Biochemist: The target is a CtsR family transcriptional regulator from a Clostridiales bacterium.

Target sequence: MGITDRIAEILERMLEEEGGMLVIRRNDFAAKVGCVPSQINYVISSRFTPERGYLVESRRGGSGYVRIIRRKICADEYLMHFFCAIGDEIDARSASAYIDNLDGAGFISRRERKLMLIAISAAADDESRANLMRRLVLAVMKENK

Starting minibinder: MSEEERIIRRVKRLYRRIRRIFRRLYRRARHSPHGIRDQIRLSRIEKRRYRELARILRRLLDQ

Structure prediction before any mutation:
Amino acid sequence: MGITDRIAEILERMLEEEGGMLVIRRNDFAAKVGCVPSQINYVISSRFTPERGYLVESRRGGSGYVRIIRRKICADEYLMHFFCAIGDEIDARSASAYIDNLDGAGFISRRERKLMLIAISAAADDESRANLMRRLVLAVMKENK
Amino acid sequence: MSEEERIIRRVKRLYRRIRRIFRRLYRRARHSPHGIRDQIRLSRIEKRRYRELARILRRLLDQ
């Protein structure tokens, strides 16, 4: 495990412990972790992005700080990401992973997850599975939950 | 190419453009004096855009 992975894991843990909002002083955090501030900047910019569910405020200087807030991704945002990420074809393993992510994010019920997994397993090929996935996701995911 | 396929392609193009614009705006807001407040405001606008696109897709597949 490299130093950047360890920094990311520590920040994720601290963010969770703080209830989704974390403020750090770069120099203090670097000293505690045993890294340099530039490594913290790299991890923040590469791993704590809006696409991954984070908002970041950053202040320059040696006494500067970083504030990280976890933001909740809404169903419509996830739906658009899904529609643009899935191509004309999807294999069963990838489709199952998407369905599990929907369940884990709270966008579908456990019963809906089971039914969707059964439906995609019955698809004749990867193209049919992609078409079925699009219809299932649109039917199940609620507007304005 | 069907009307349905044409609409889906247009919605995908609009989504990609919206995502690209907001990604740049978030990067700029990161260092602003009210960075978190500005990013929350941007997030609300971005979510509204996605809601509009999602409604188009839902209406299309209800036919």
């Amino acid at each position: 495990m490299g130093i950047t992975d360890r920094i990311a894991e520590i920040l994720e843990r601290m963010l969770e412990e703080e209830g989704g909002m974390l403020v750090i002083r770069r120099n203090d955090f670097a000293a505690k972790v045993g890294c340099v501030p530039s490594q913290i900047n790299y991890v923040i910019s590469s791993r704590f992005t809006p696409e991954r569910g984070y908002l970041v405020e950053s202040r320059r200087g040696g006494s500067g700080y970083v504030r990280i807030i976890r933001r909740k991704i809404c169903a419509d945002e996830y739906l658009m990401h899904f529609f643009c990420a899935i191509g004309d074809e999807i294999d069963a393993r990838s489709a199952s992973a998407y369905i599990d992510n929907l369940d884990g994010a709270g966008f579908i019920s456990r019963r809906e997850r089971k039914l969707m997994l059964i439906a995609i397993s019955a698809a004749a090929d990867d193209e049919s599975r992609a078409n079925l996935m699009r219809r299932l996701v649109l039917a199940v995911m609620k507007e304005n939950k | 190419m069907s009307e349905e396929e044409r609409i889906i392609r247009r919605v995908k193009r609009l989504y990609r453009r919206i995502r690209r614009i907001f990604r740049r705006l978030y990067r700029r807001a990161r260092h602003s004096p009210h960075g978190i407040r500005d990013q929350i405001r941007l997030s609300r606008i971005e979510k509204r855009r996605y809601r509009e696109l999602a409604r188009i897709l839902r209406r299309l597949l209800d036919q």

Structural biologist: All structures and outcomes here are computed predictions, not measurements.

Biochemist: With the starting binder as the template, what does the first step, R19Q+L53N, do?

Structural biologist: It is predicted to be strongly deleterious. In the template, binder R19 on helix 1 grazes target H81, and binder L53 on helix 2 rests against target M80. The variant cannot be placed reliably. Polar asparagine probably suits methionine poorly, though either swap could be responsible.

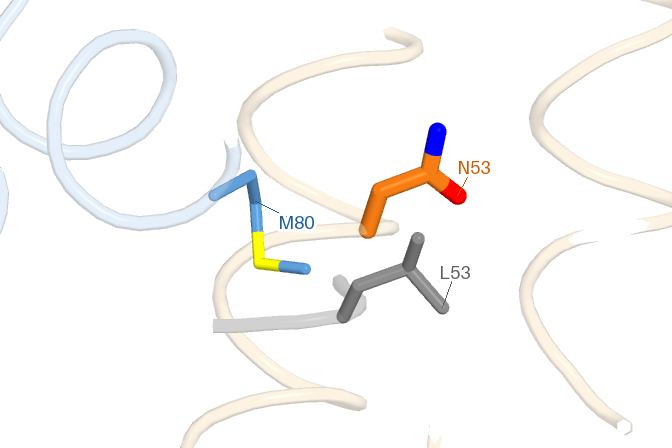
L53N overlaid on the template's pose near target M80, with the old side chain gray, the new one orange and target residues blue. These views use one predicted model apiece and draw its polar contacts as dashes; a bond that most other predictions lack is treated as absent in the text.

Biochemist: What about L53E+R58Q?

Structural biologist: The modelled interaction gets much weaker, with no dependable binding mode. Glutamate puts a charge where leucine meets target M80, and glutamine cannot keep the arginine's salt bridge to target D76. Both are plausible costs.

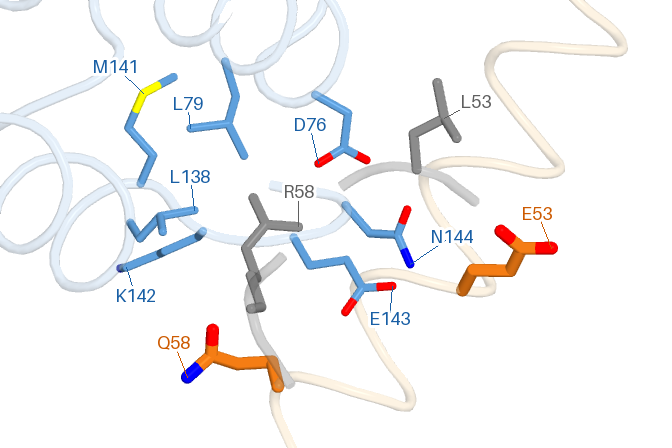
L53E+R58Q overlaid on the template's pose, with target residues including D76, M141 and E143.

Biochemist: And P33W+A54K?

Structural biologist: This pair is predicted to be highly deleterious. The binder's loop residue P33 skims target E57 and R59, while its A54 sits against target D76. The variant's placement is uncertain, so a loosened loop or a crowded lysine is only conjecture.

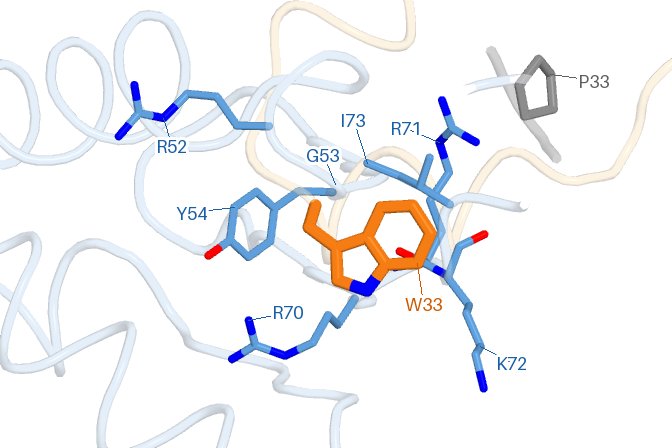
P33W overlaid on the template's pose, with target residues including Y54, R70 and R71.

Biochemist: How does R30E+P33E fare?

Structural biologist: It is predicted to be neutral, so the template stays. At the end of binder helix 1, E30 keeps the contact with target V56 and the backbone hydrogen bond to target S58, which needs no particular side chain. Binder position 33 remains peripheral, so proline appears dispensable there.

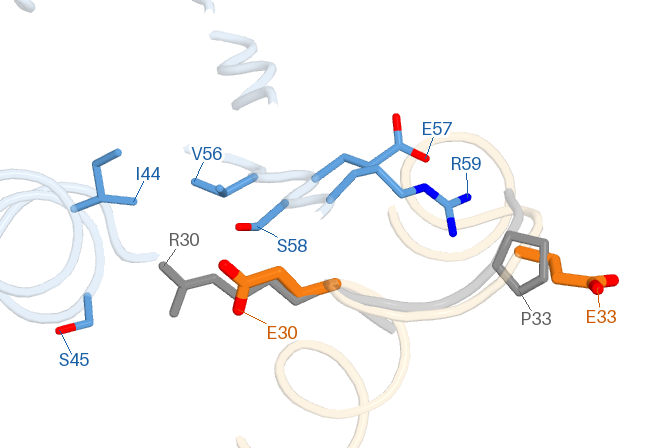
R30E+P33E beside target V56, E57, S58 and R59.

Biochemist: What happens with L57K+L61M?

Structural biologist: A far weaker modelled interaction results, without a trustworthy pose. Binder L57 lies against target M80 and F83, and binder L61 against target R135 and L138. Burying lysine's charge among hydrophobic groups is the likelier problem, but the swaps are not separated.

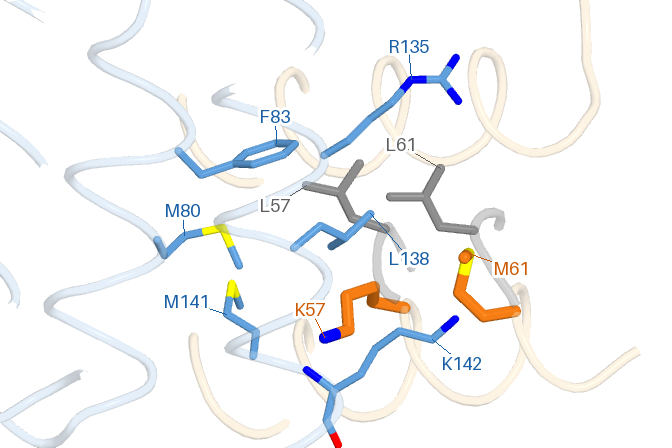
L57K+L61M with target M80, F83, R135 and L138.

Biochemist: And G35K+Q39K, early in helix 2?

Structural biologist: That step is predicted to be severely deleterious. The backbone of binder G35 hydrogen-bonds to target E57, while binder Q39 touches target L55 and bonds to the backbone of target V56. Lysines may disrupt this close fit, although no reliable pose shows how.

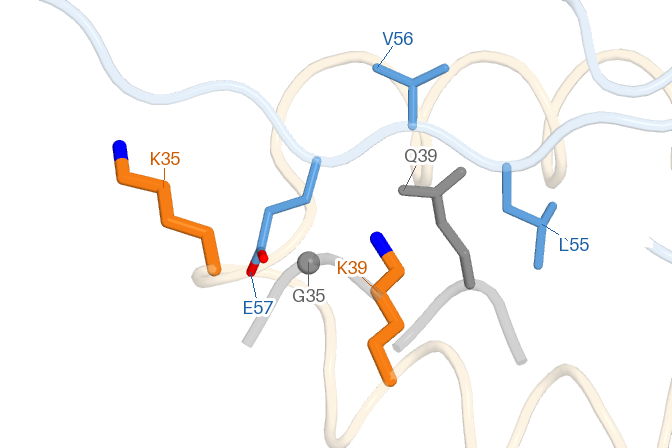
G35K+Q39K overlaid on the template's pose beside target L55, V56 and E57.

Biochemist: What does L57F do alone?

Structural biologist: The modelled interaction gets weaker, and the binder's placement becomes doubtful. Phenylalanine is still hydrophobic, so the space beside target M80 and F83 seems to select for leucine's size and shape too.

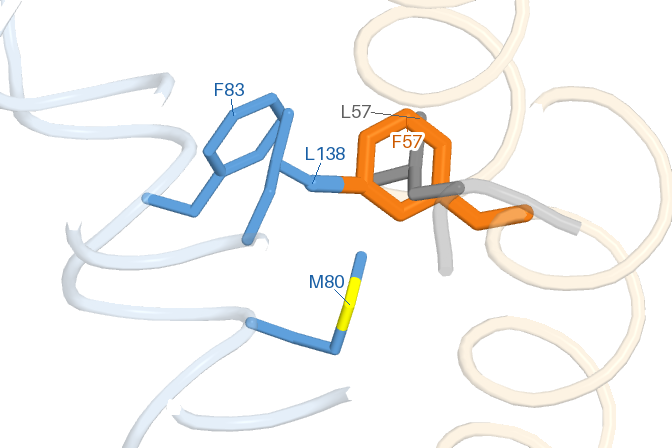
L57F with target M80, F83 and L138.

Biochemist: How about K12Q+L61A?

Structural biologist: This is predicted to be beneficial and becomes the template. Binder K12 leans on target C84, whereas Q12 hardly reaches it. Binder A61 keeps target L138 and trades target R135 for K142. Elsewhere, binder Y15 and Y50 gain a hydrogen bond and packing, respectively, with target H81, and binder A54 reaches target M80. Smaller side chains may let the helices settle, though neither swap earns sole credit.

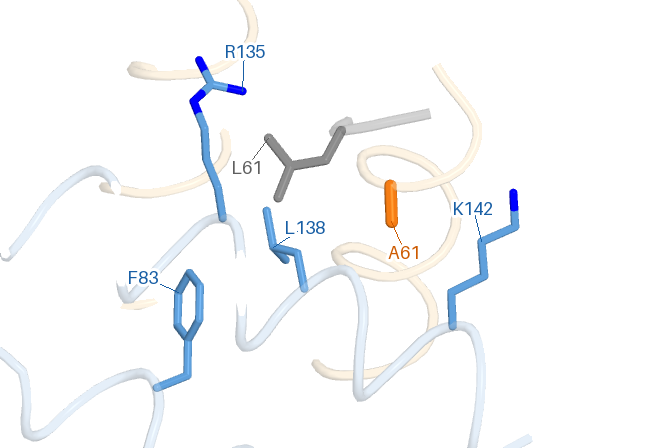
L61A with target F83, R135, L138 and K142.

Biochemist: What follows from S32T+S43M?

Structural biologist: The modelled interaction weakens. In the binder's loop, T32 loses the serine's backbone hydrogen bond to target R59. Binder M43 still touches target R71 but lacks the hydrogen bond that serine makes there. Those polar losses may explain the decline.

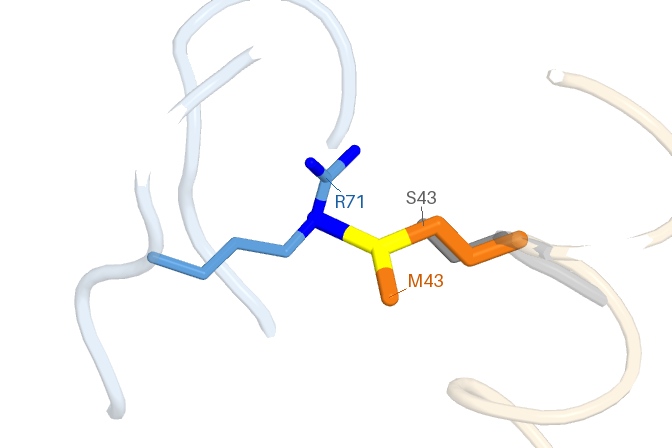
S43M beside target R71.

Biochemist: And Q12R?

Structural biologist: The prediction is neutral, and the template keeps Q12. Arginine reaches target G87 and forms a salt bridge with target D88, but also approaches the target's positive R134. Attraction and repulsion may roughly cancel.

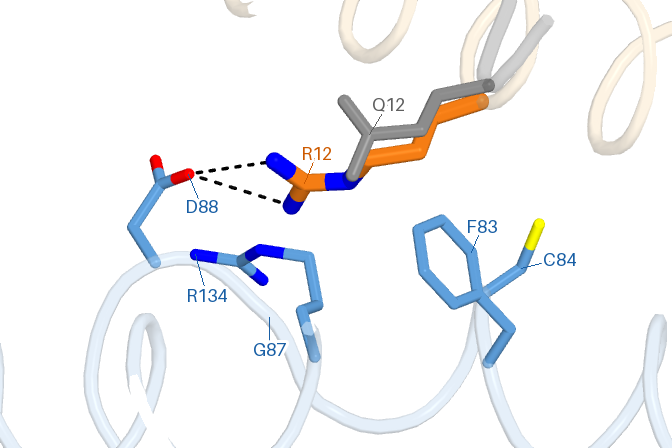
Q12R with target C84, G87, D88 and R134.

Biochemist: What does Y15W+D62L give?

Structural biologist: The modelled interaction is essentially unchanged, so neither swap is kept. Binder W15 preserves the tyrosine's packing against target M80 and C84 and its hydrogen bond to target H81. Binder L62 replaces a salt bridge to target K142 with packing. Gains elsewhere may offset lost backbone bonds to target S58 and R59.

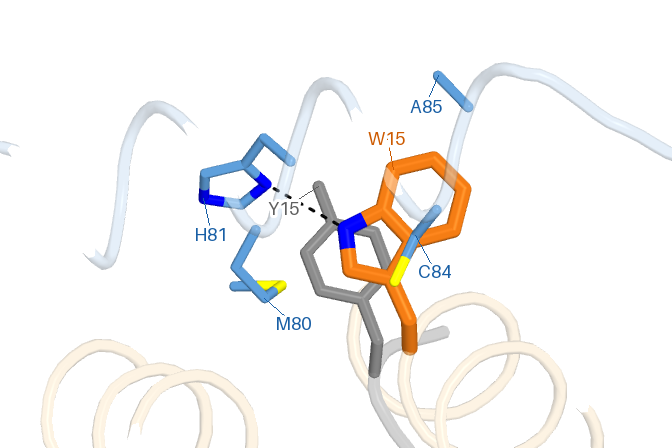
Y15W with target M80, H81, C84 and A85.

Biochemist: What about the charge reversal K47E?

Structural biologist: The modelled interaction gets stronger, making this the template. Both side chains touch target C74 from the middle of helix 2, but lysine sits near the target's positive R71. Relieving that repulsion probably helps, even though salt bridges to target E51 and K142 disappear.

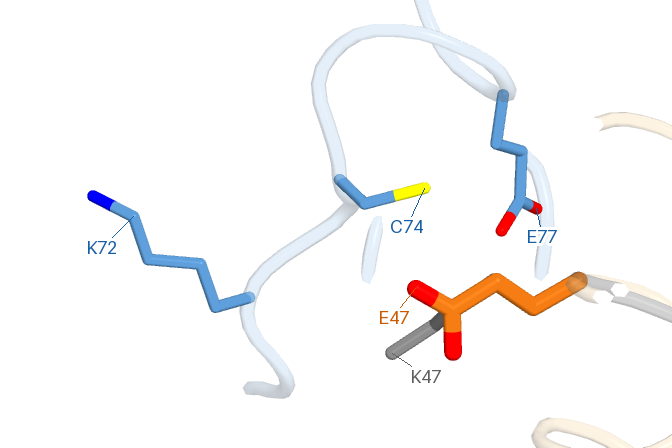
K47E with target K72, C74 and E77.

Biochemist: And E46A+A54V?

Structural biologist: The pair is predicted to be beneficial, and both swaps join the template. Binder E46 lies near the target's negative E77, whereas A46 makes no consistent contact. Binder V54 retains target D76 and M80 and adds M141. Less repulsion and fuller hydrophobic packing could each contribute.

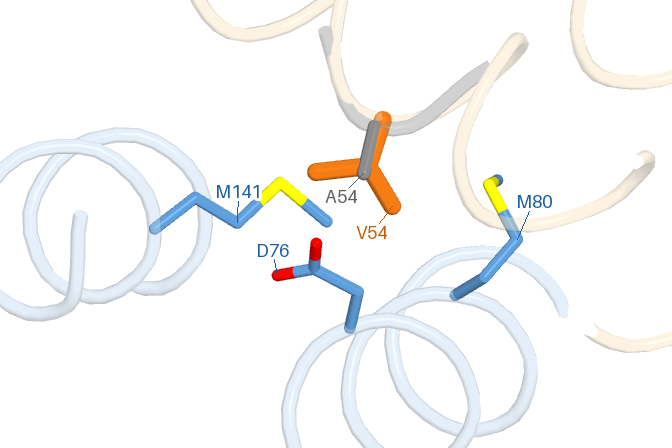
A54V with target D76, M80 and M141.

Biochemist: How does Q39S compare?

Structural biologist: It makes the modelled interaction much weaker. Serine still touches target L55 but loses the hydrogen bond to the backbone of target V56, presumably because it is too short. This single swap points to glutamine's reach as well as its polarity.

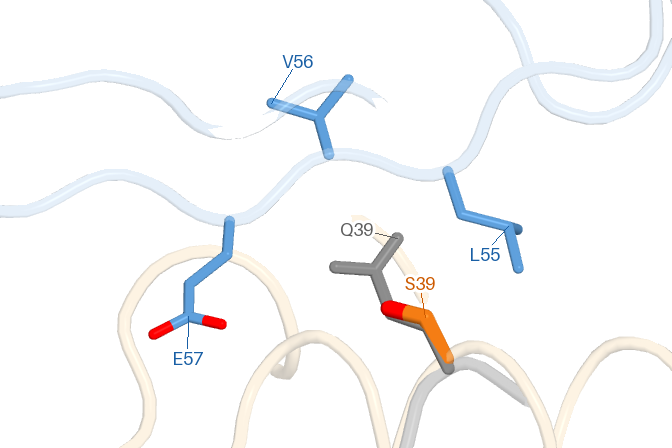
Q39S beside target L55, V56 and E57.

Biochemist: What happens with Q12W+R30L?

Structural biologist: It is predicted to be strongly deleterious. Binder W12 spreads over target C84, G87, D88 and R134, while binder L30 keeps its neighbors but loses the backbone bond to target S58. That loss, or a bulky ring among charged groups, may outweigh the added packing.

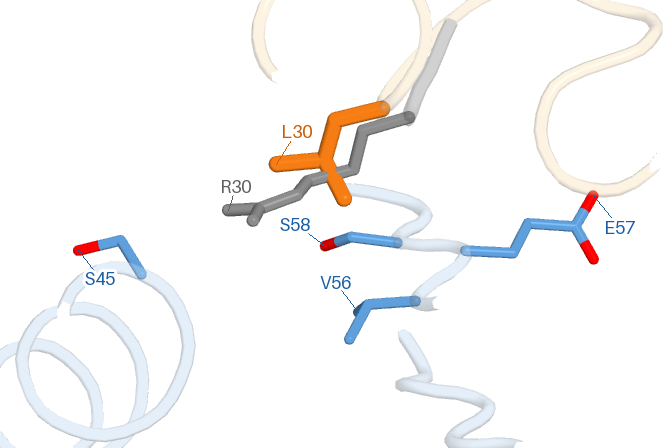
R30L with target S45, V56, E57 and S58.

Biochemist: And R23F+I36T?

Structural biologist: The modelled interaction gets far weaker. Binder F23 touches target L55, giving up the arginine's salt bridge to target E51. Binder I36 nestles among target L55, E57, R67 and I69, but the smaller, more polar threonine holds none of them. The whole binder shifts, suggesting that at least one original residue anchors it.

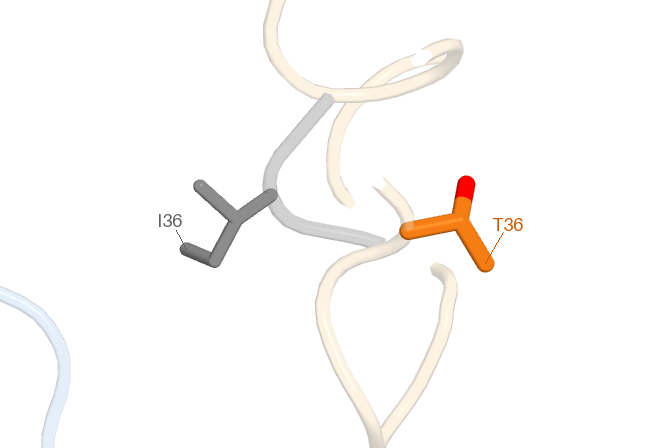
I36T, with the old binder laid onto the new pose and no target residue near enough to draw.

Biochemist: What does E4A do, near the start of helix 1?

Structural biologist: That swap is predicted to be deleterious. Binder E4 forms a salt bridge with target R135, and alanine makes no lasting contact, so even this outlying charge pair seems useful.

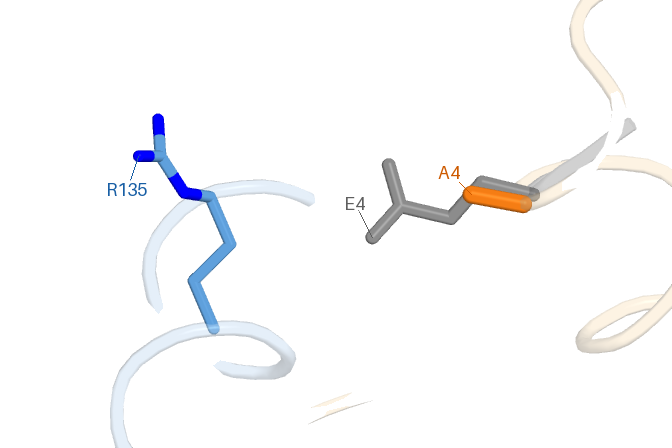
E4A beside target R135.

Biochemist: How about L57Y+R58F?

Structural biologist: The modelled interaction weakens sharply. Binder L57 fits among target M80, F83, L138 and M141, of which tyrosine keeps only L138. Binder F58 loses the arginine's salt bridge to target D76 and its hydrogen bond to the backbone of target M141. The tyrosine's poor fit echoes L57F, though both swaps may hurt.

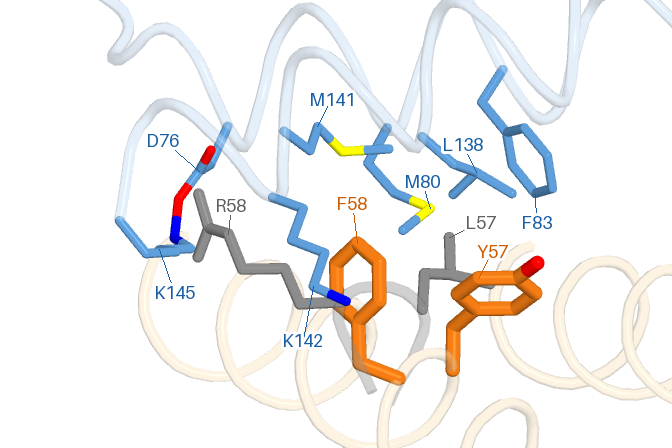
L57Y+R58F with target D76, M80, F83, L138 and M141.

Biochemist: And R19L+Q39A?

Structural biologist: This step is predicted to be highly deleterious, and no convincing pose emerges. In this template, binder R19 forms a salt bridge with target E51, and binder Q39 bonds to the backbone of target V56. Neither new side chain can do those jobs, and Q39S suggests that losing glutamine could suffice.

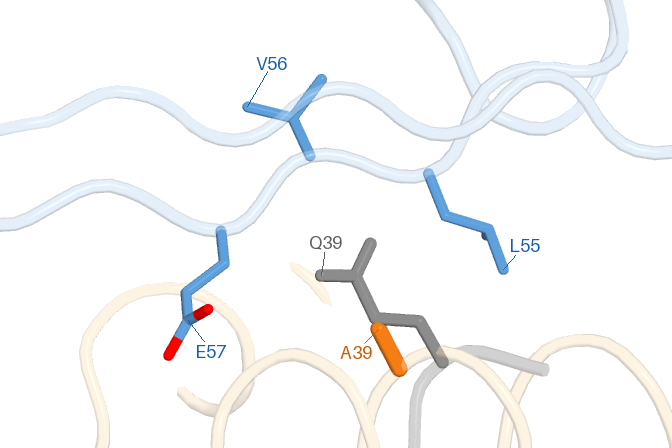
Q39A beside target L55, V56 and E57.

Biochemist: Which design comes out best overall?

Structural biologist: The template carrying K12Q+E46A+K47E+A54V+L61A, whose confidently modelled interaction is far stronger than the starting design's.

Final sequence: MSEEERIIRRVQRLYRRIRRIFRRLYRRARHSPHGIRDQIRLSRIAERRYRELVRILRRLADQ

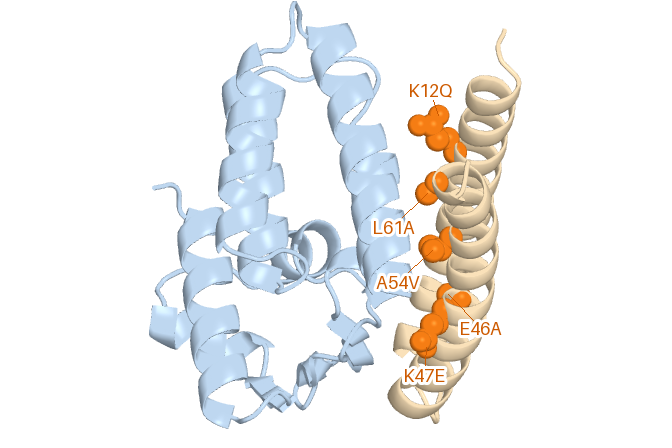
The final complex, with the target pale blue, the binder pale orange and side chains that differ from the start as orange spheres.

Biochemist: So what does this target want from a binder?

Structural biologist: The predictions favor holding two areas. On the target's helices, around M80, F83, L138 and M141, they favor aliphatic side chains: leucine at binder positions 53 and 57, with V54 and A61 each supported only as part of a pair. An aromatic hydrogen-bonding residue at binder position 15 suits target H81. Along the target's L55 to R59 strand, they favor binder Q39 for reaching the backbone, and probably a hydrophobic I36 and backbone bonds from binder positions 30 to 33.

Around these areas, they favor complementary charges: binder E4 for target R135 and, less certainly, binder R19 and R23 for target E51 and binder R58 for target D76. They disfavor lysine at binder position 47 near target R71, aromatic rings at binder position 57, a shortened side chain at binder position 39, and probably polar or charged replacements for the leucines facing target M80.